# A minibinder interface with a HicB family antitoxin

The starting design was a 70-residue minibinder that rested mainly through its fourth helix on a type II toxin-antitoxin system HicB family antitoxin from Atribacterota.

Target: MGYWAVVEKREKEFYACFPDIVDLEVRSKTIEEIKVLLKESLAERLQFLNKTDKPRPIARFNPTAQTTNPKKIPLYVFEFLYIKTE

Starting design: MIEKIEELLKRIENGSFSAKETEDYLIKNLPDLFREIKENTAVPDSLGSPFIVMVRLFAYMKLAELKAAQ

This is the structural model for those sequences.
């Protein structure tokens, strides 16, 4: 189980967020650090929700199912990472 | 519809539109696209940077779909 993250390559850094999770975004110069930050921030948010008895966000976004032709997504600007919660 | 999506992307990427102006443009000119974003993400609940990223992503995907249909 997990959530898809969207990573955008910018001029001087990478930016990433989760389409299904409000107010969760990370930035770094390297994709390797982006992966670490995504995993850590997701774990923190889910732990917080659990402690406050709130449901996990619904995983609505799936880039492999968004269109009949997903290869036409501008992959040179955007990258999709699946971040597992387990 | 292609022309409206291209104008939206231009305005976002050249900095002419704020997040609120982007939302207003979507509501008025591209309501089906805005609905698609709302149905497939939680991001429109916040008008921060993730909202703009999702608008650009869905707009590019929609352009590709429409141009392939020509």
């Amino acid at each position: 189980m997990g959530y898809w993250a969207v990573v955008e390559k910018r001029e001087k850094e990478f930016y990433a967020c989760f389409p299904d999770i409000v107010d969760l975004e990370v930035r770094s110069k390297t994709i390797e650090e982006i992966k670490v930050l995504l995993k850590e921030s997701l774990a923190e948010r889910l732990q917080f929700l659990n402690k406050t008895d709130k449901p996990r966000p619904i995983a609505r976004f799936n880039p492999t199912a968004q269109t009949t032709n997903p290869k036409k997504i501008p992959l040179y600007v955007f990258e999709f990472l699946y971040i597992k919660t387990e | 519809m292609i022309e409206k999506i291209e104008e939206l992307l231009k305005r976002i990427e050249n900095g002419s539109f704020s997040a609120k102006e982007t939302e207003d443009y979507l509501i008025k000119n591209l309501p089906d696209l805005f609905r698609e974003i709302k149905e497939n993400t939680a991001v429109p609940d916040s008008l921060g940077s993730p909202f703009i990223v999702m608008v650009r992503l869905f707009a590019y995907m929609k352009l590709a779909e429409l141009k392939a249909a020509q």

Helix 4 lay across target strands bearing Val6, Glu8, Tyr15, Phe78 and Phe80, while helix 3 and the following loop hydrogen-bonded to the target backbone at Phe61 and Pro19. All structures and outcomes here were computed, not measured. Throughout, substituted residues belong to the binder and their contact partners to the target, and the incumbent is the best design so far.

## Helix 3 and its neighbours

E39D shortened a glutamate that only grazed the target's Arg60. Applied to the starting design, it was predicted to be about binding-neutral and was not kept. Aspartate remained equally peripheral.

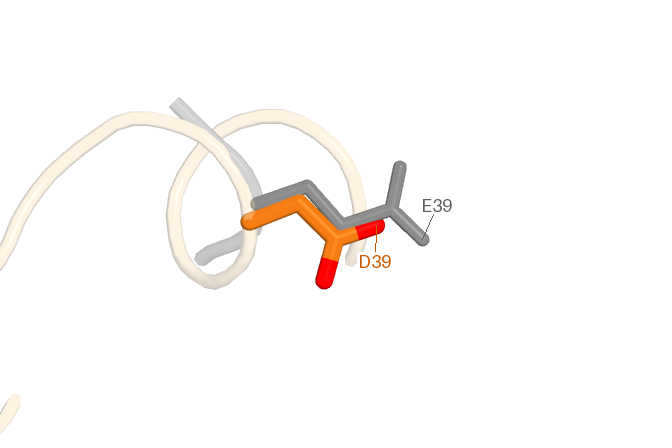
E39D, with no target residue near enough to draw; close-ups show old side chains in gray, new ones in orange and target residues in blue. Only one of the repeated predictions is pictured each time, with dashes for its possible hydrogen bonds; the discussion ignores those that don't recur across predictions.

N40D charged a residue whose backbone bonded to that of Phe61. The variant was predicted to bind about as strongly as the incumbent, which stayed. Asp40 kept that bond and added one to Gln66, apparently to little benefit.

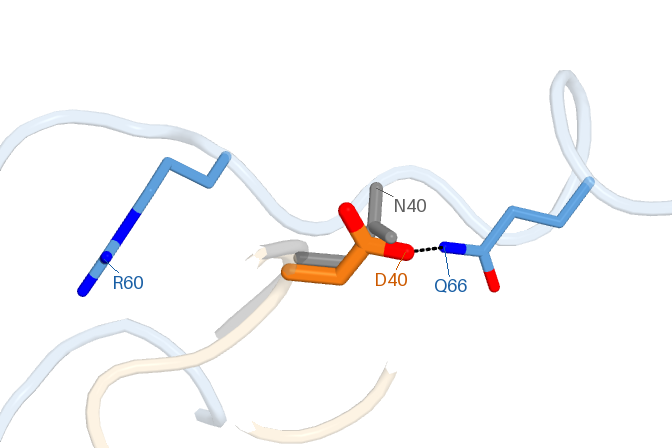
N40D with target Arg60 and Gln66.

N40E, V43I and R56Q altered that asparagine, a loop valine against Pro19, and a helix 4 arginine that paired with Glu8 and leaned on Phe78. Together they made the predicted interaction far weaker than the incumbent's. No reliable pose emerged, leaving the cause unresolved.

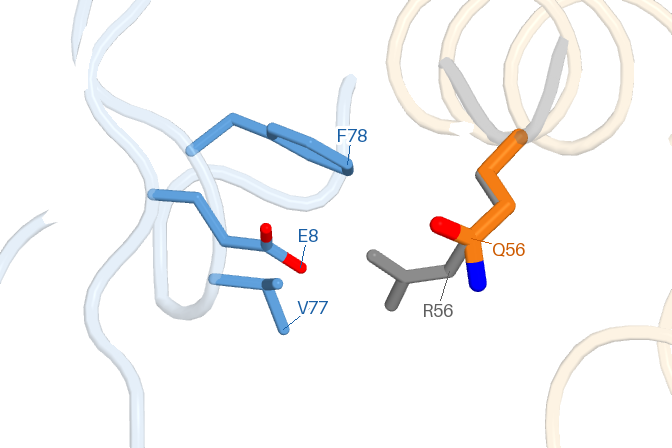
R56Q, overlaid on the earlier pose, with target Glu8, Val77 and Phe78.

## The ends of helix 4 and the loop

P50Q replaced a proline early in helix 4 that touched Tyr15, Cys17 and Glu25. The substitution was predicted to favor binding and was carried forward. Gln50 stayed against Cys17 and hydrogen-bonded to the backbone of Phe18, Ile21 and Asp23. Its amide, able to donate and accept hydrogen bonds, probably satisfied groups that proline could not. Meanwhile, binder Arg56 moved from Glu8 and Phe78 to Tyr76.

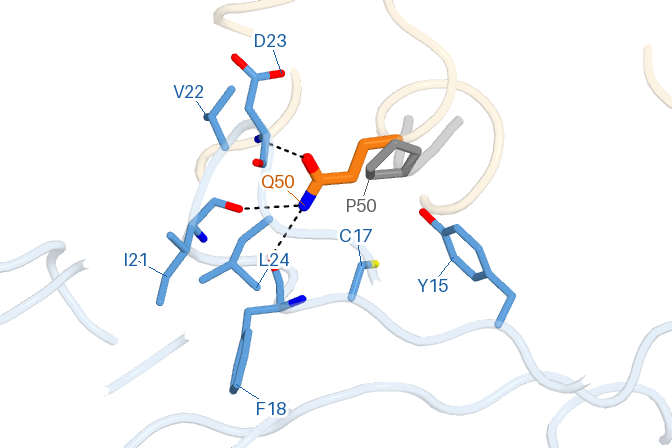
P50Q with target Cys17, Phe18, Ile21 and Asp23.

M61H, farther along the helix, replaced a methionine lying against Gln66. Predicted binding roughly matched the incumbent's, so methionine stayed. His61 found no lasting partner, and binder Asn40 lost its backbone bond, although Arg56's return to Glu8 may have compensated.

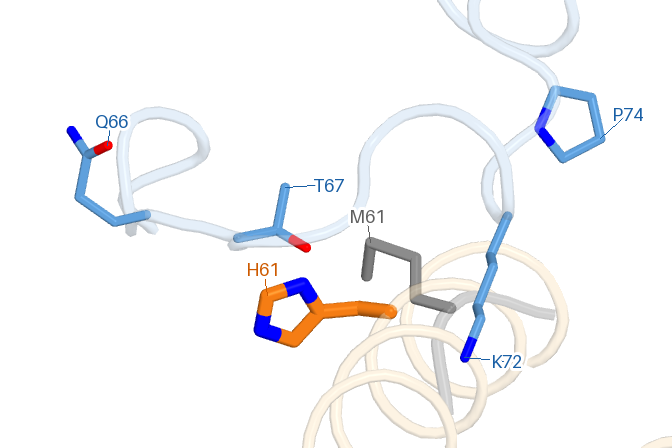
M61H with target Gln66, Thr67, Lys72 and Pro74.

A42I enlarged a loop alanine that touched Asp20 and shared a backbone bond with Pro19. The modelled interaction became neither appreciably stronger nor weaker, and alanine was retained. Ile42 additionally reached Ile21 and Val22, but contacts lost by binder Asn40 and Val43 perhaps offset this.

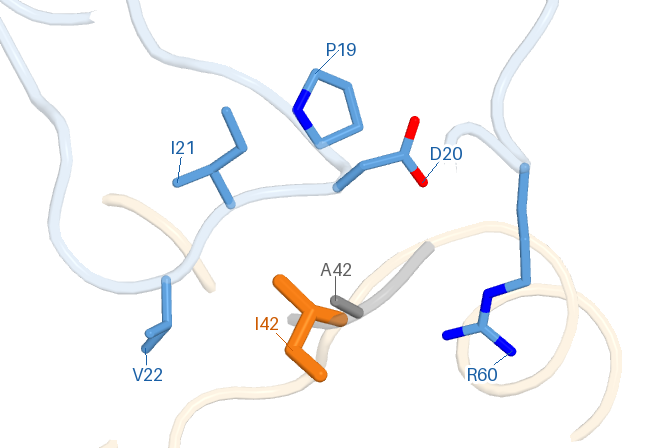
A42I with target Pro19, Asp20, Ile21 and Val22.

## The middle of helix 4 and outlying positions

E39R, N40I and R56I changed the glutamate near Arg60, the asparagine then bonded to Phe61 and Gln66, and the arginine against Tyr76. Applied to the incumbent, they disfavored predicted binding. The pose shifted: Arg39 stayed peripheral, Ile40 traded hydrogen bonds for packing against Phe61, and Ile56 met Phe78. Lost polar anchoring was a plausible cause, though no substitution was isolated.

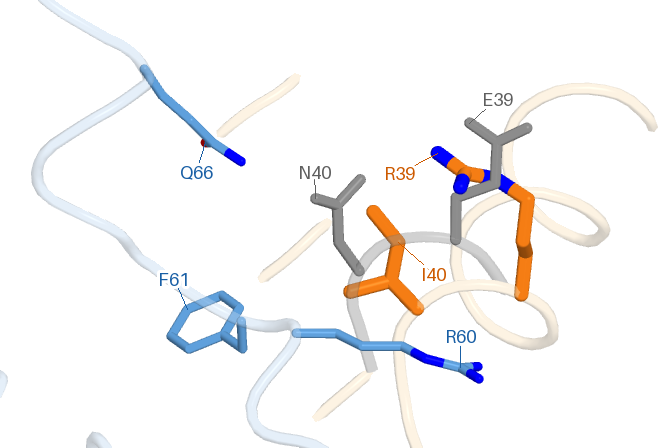
N40I and E39R with target Arg60, Phe61 and Gln66.

R56F alone exchanged the arginine beside Tyr76 for an aromatic residue. The variant was expected to bind less strongly than the incumbent. Phe56 contacted Val77 and Phe78, while binder Asn40 and Leu57 lost backbone hydrogen bonds. Hydrophobic contact seemingly could not replace a flexible, positive side chain near the target's Glu8.

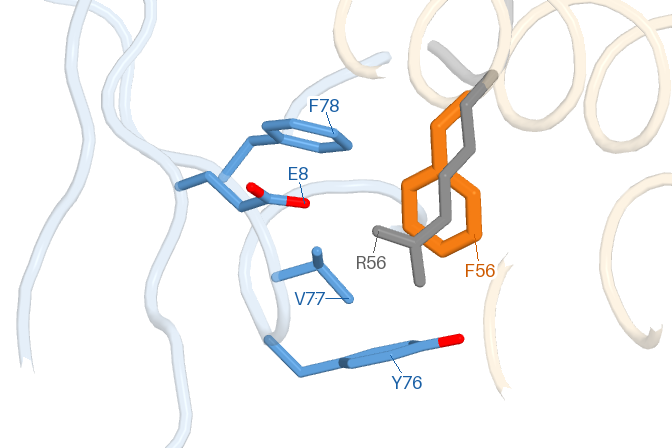
R56F with target Glu8, Tyr76, Val77 and Phe78.

R11K conserved the charge of a helix 1 residue with no stable target contact. It made the predicted interaction stronger, and the variant became the incumbent. Lys11 also lacked a partner, but binder Arg56 regained Glu8 and Phe78, and Leu57 reached Phe78. Any effect was presumably indirect, as local contacts offered no explanation.

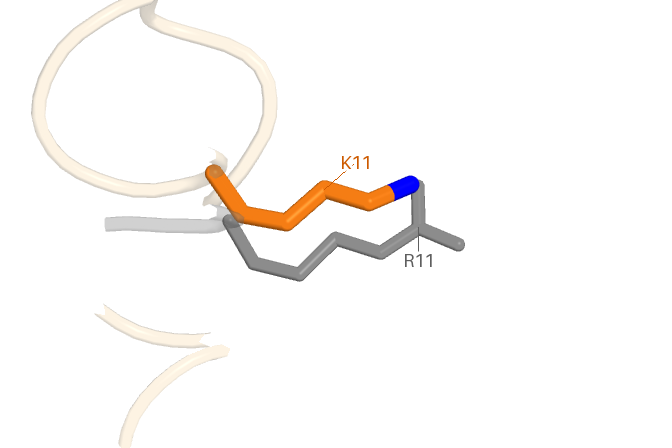
R11K, with no target residue near enough to draw.

S49P, L57I and K62R altered a serine hydrogen-bonded to Glu25, a leucine seated among Val6, Phe61, Phe78 and Phe80, and a lysine without steady partners. The combination was computed to disfavor binding. Ile57 kept the leucine's contacts and Arg62 remained free, whereas Pro49 merely brushed Tyr15 and Glu25. Losing the hydroxyl or constraining the backbone may have contributed.

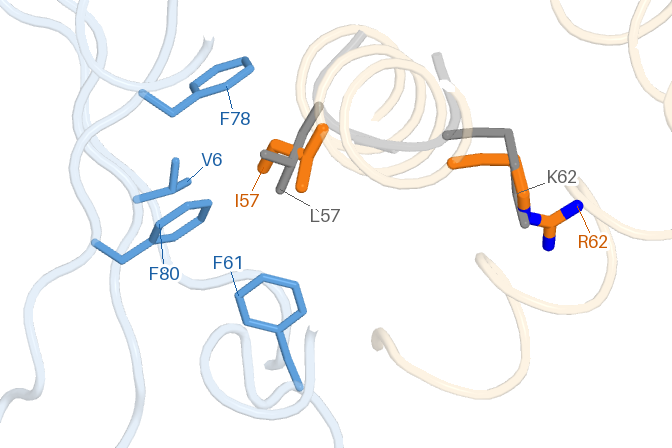
L57I and K62R with target Val6, Phe61, Phe78 and Phe80.

N14K, E39R and E65A changed a helix 1 asparagine off the interface and glutamates skimming Arg60 and Thr68. The variant was predicted to bind about as well as the incumbent and was set aside. Arg39 still skimmed Arg60, and the others held no contact, suggesting tolerance of charge changes at the periphery.

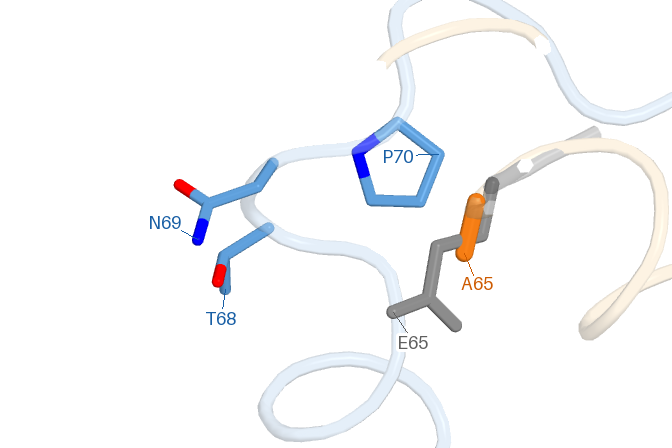
E65A with target Thr68, Asn69 and Pro70.

P44T, R56G and F58H replaced a loop proline near Val22, the arginine engaging Glu8 and Phe78, and a phenylalanine against Phe61. They made the modelled interaction far weaker. Thr44 had no stable partner, and Gly56 and His58 made only glancing contacts. The lost salt bridge, reduced aromatic packing and glycine's poor helix propensity could all have mattered.

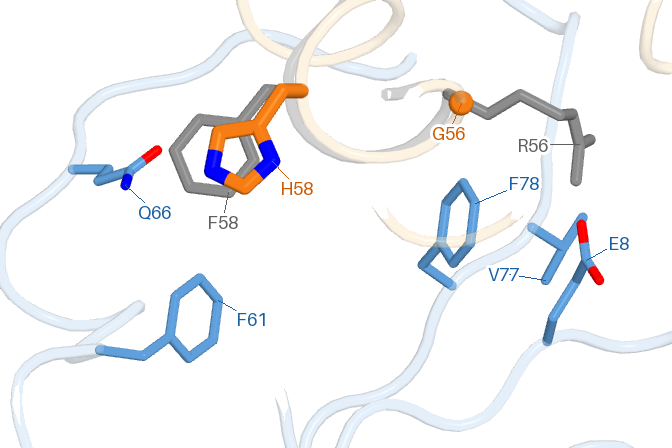
R56G and F58H with target Glu8, Phe61 and Phe78.

A42R, L57I and A68E changed the alanine at Pro19 and Asp20, the leucine in the hydrophobic patch, and an unengaged alanine late in helix 4. Together they disfavored predicted binding. Arg42 kept its backbone bond and added Val22, Ile57 retained the same partners, and Glu68 grazed Thr68, Asn69 and Lys72. These contacts did not explain the decline.

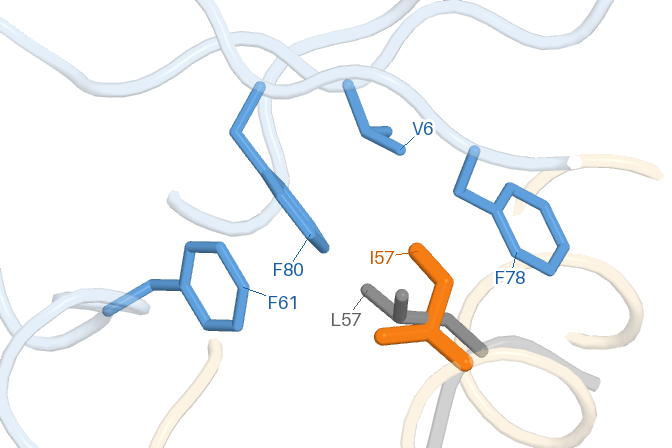
L57I with target Val6, Phe61, Phe78 and Phe80.

E23R, P44A and L57I altered a helix 2 glutamate off the interface, the proline bordering Val22, and the same leucine. The variant was predicted to bind more strongly than the incumbent, and all three were carried forward. Arg23 and Ala44 had no steady partners, while Ile57 held Val6, Phe78 and Phe80 but left Phe61. Binder Val43 and Gln50 gained Val22, Met54 gained Val6, and Ser49 lost its bond to Glu25. Removing proline may have let the loop settle, but no single substitution could be credited.

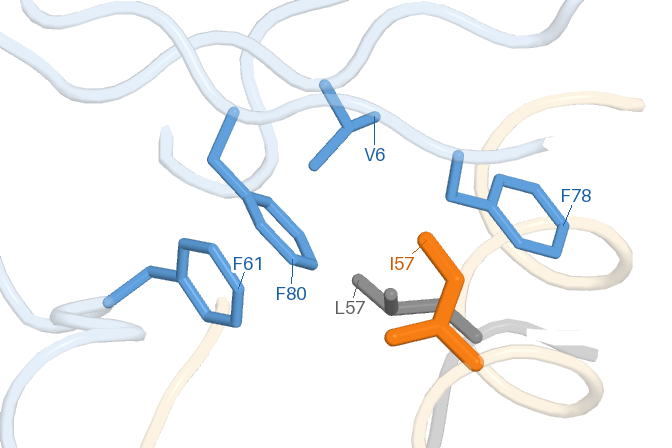
L57I amid target Val6, Phe61, Phe78 and Phe80.

## The helix 4 face and helix 1

Q50M removed the amide bonded to the backbone of Phe18, Ile21 and Asp23, from a residue also touching Cys17, Val22 and Glu25. Applied to the incumbent, it was predicted to disfavor binding. Met50 retained only Cys17 and Glu25. Since the side chains are similar in size, glutamine's advantage probably lay in hydrogen bonding.

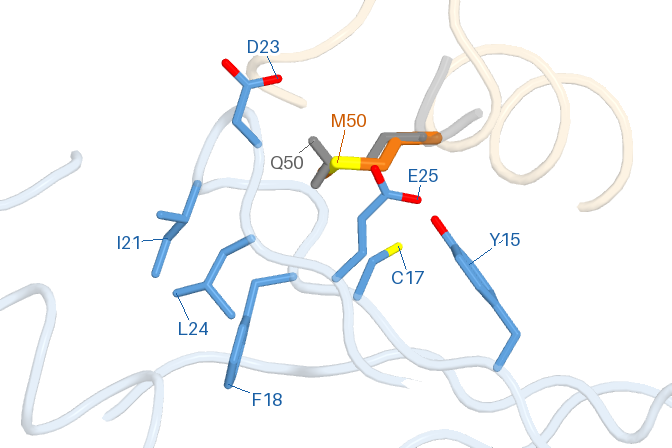
Q50M with target Cys17, Phe18, Ile21, Asp23 and Glu25.

N14D placed a negative charge at a helix 1 site lacking target contacts. Expected binding was about equal to that of the incumbent, which stayed. Asp14 remained unengaged, consistent with the tolerance seen earlier there.

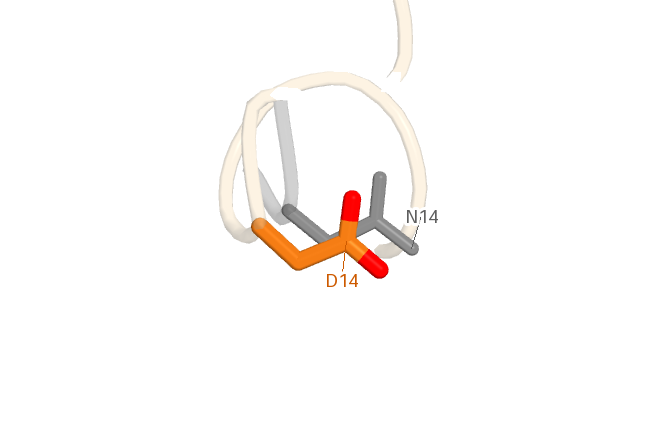
N14D, with no target residue near enough to draw.

M54S, I57M and Y60M changed a methionine against Val6, Pro19 and Phe61, the isoleucine against Val6, Phe78 and Phe80, and a tyrosine on Pro74. They made the computed interaction far weaker. Met57 and Met60 maintained hydrophobic contacts, but Ser54 scarcely reached Pro19, and binder Met61 lost Gln66. Small, polar serine likely left the patch underfilled, although its effect was not isolated.

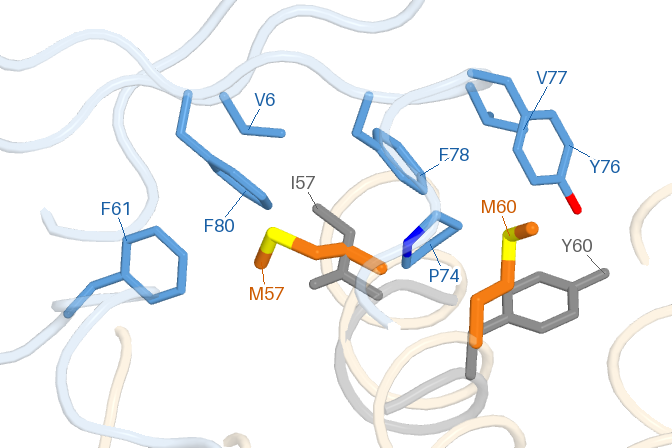
I57M and Y60M with target Val6, Phe61, Pro74, Phe78 and Phe80.

## The interface as a whole

The best design carried R11K, E23R, P44A, P50Q and L57I. Its interface was confidently modelled, and it was predicted to bind far better than the start.

Final design: MIEKIEELLKKIENGSFSAKETRDYLIKNLPDLFREIKENTAVADSLGSQFIVMVRIFAYMKLAELKAAQ

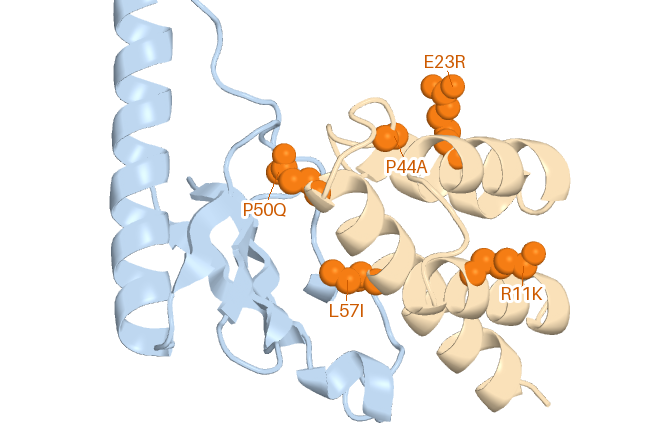
The final complex, with the target pale blue, the binder pale orange and side chains differing from the start as orange spheres.

The predictions favored a helix combining hydrophobic packing with polar anchors. The clearest preferences, each supported by single substitutions, were glutamine at binder position 50, bonding to the target backbone, and arginine at 56, within reach of Glu8 and Phe78. Around them, binder Val53, Met54, Ile57, Phe58 and Tyr60 covered the target's Tyr15, Val6, Phe78, Phe80, Phe61 and Pro74, suggesting a need for substantial nonpolar or aromatic side chains. Isoleucine was never shown to surpass leucine at 57. Binder residues 40 to 42 supplied backbone hydrogen bonds and tolerated some side-chain variation.

The predictions argued against hydrophobic replacements for Gln50 or Arg56 and, less conclusively, against small or polar residues at 54 and 58. Extra contacts at the rim did not by themselves improve predicted binding.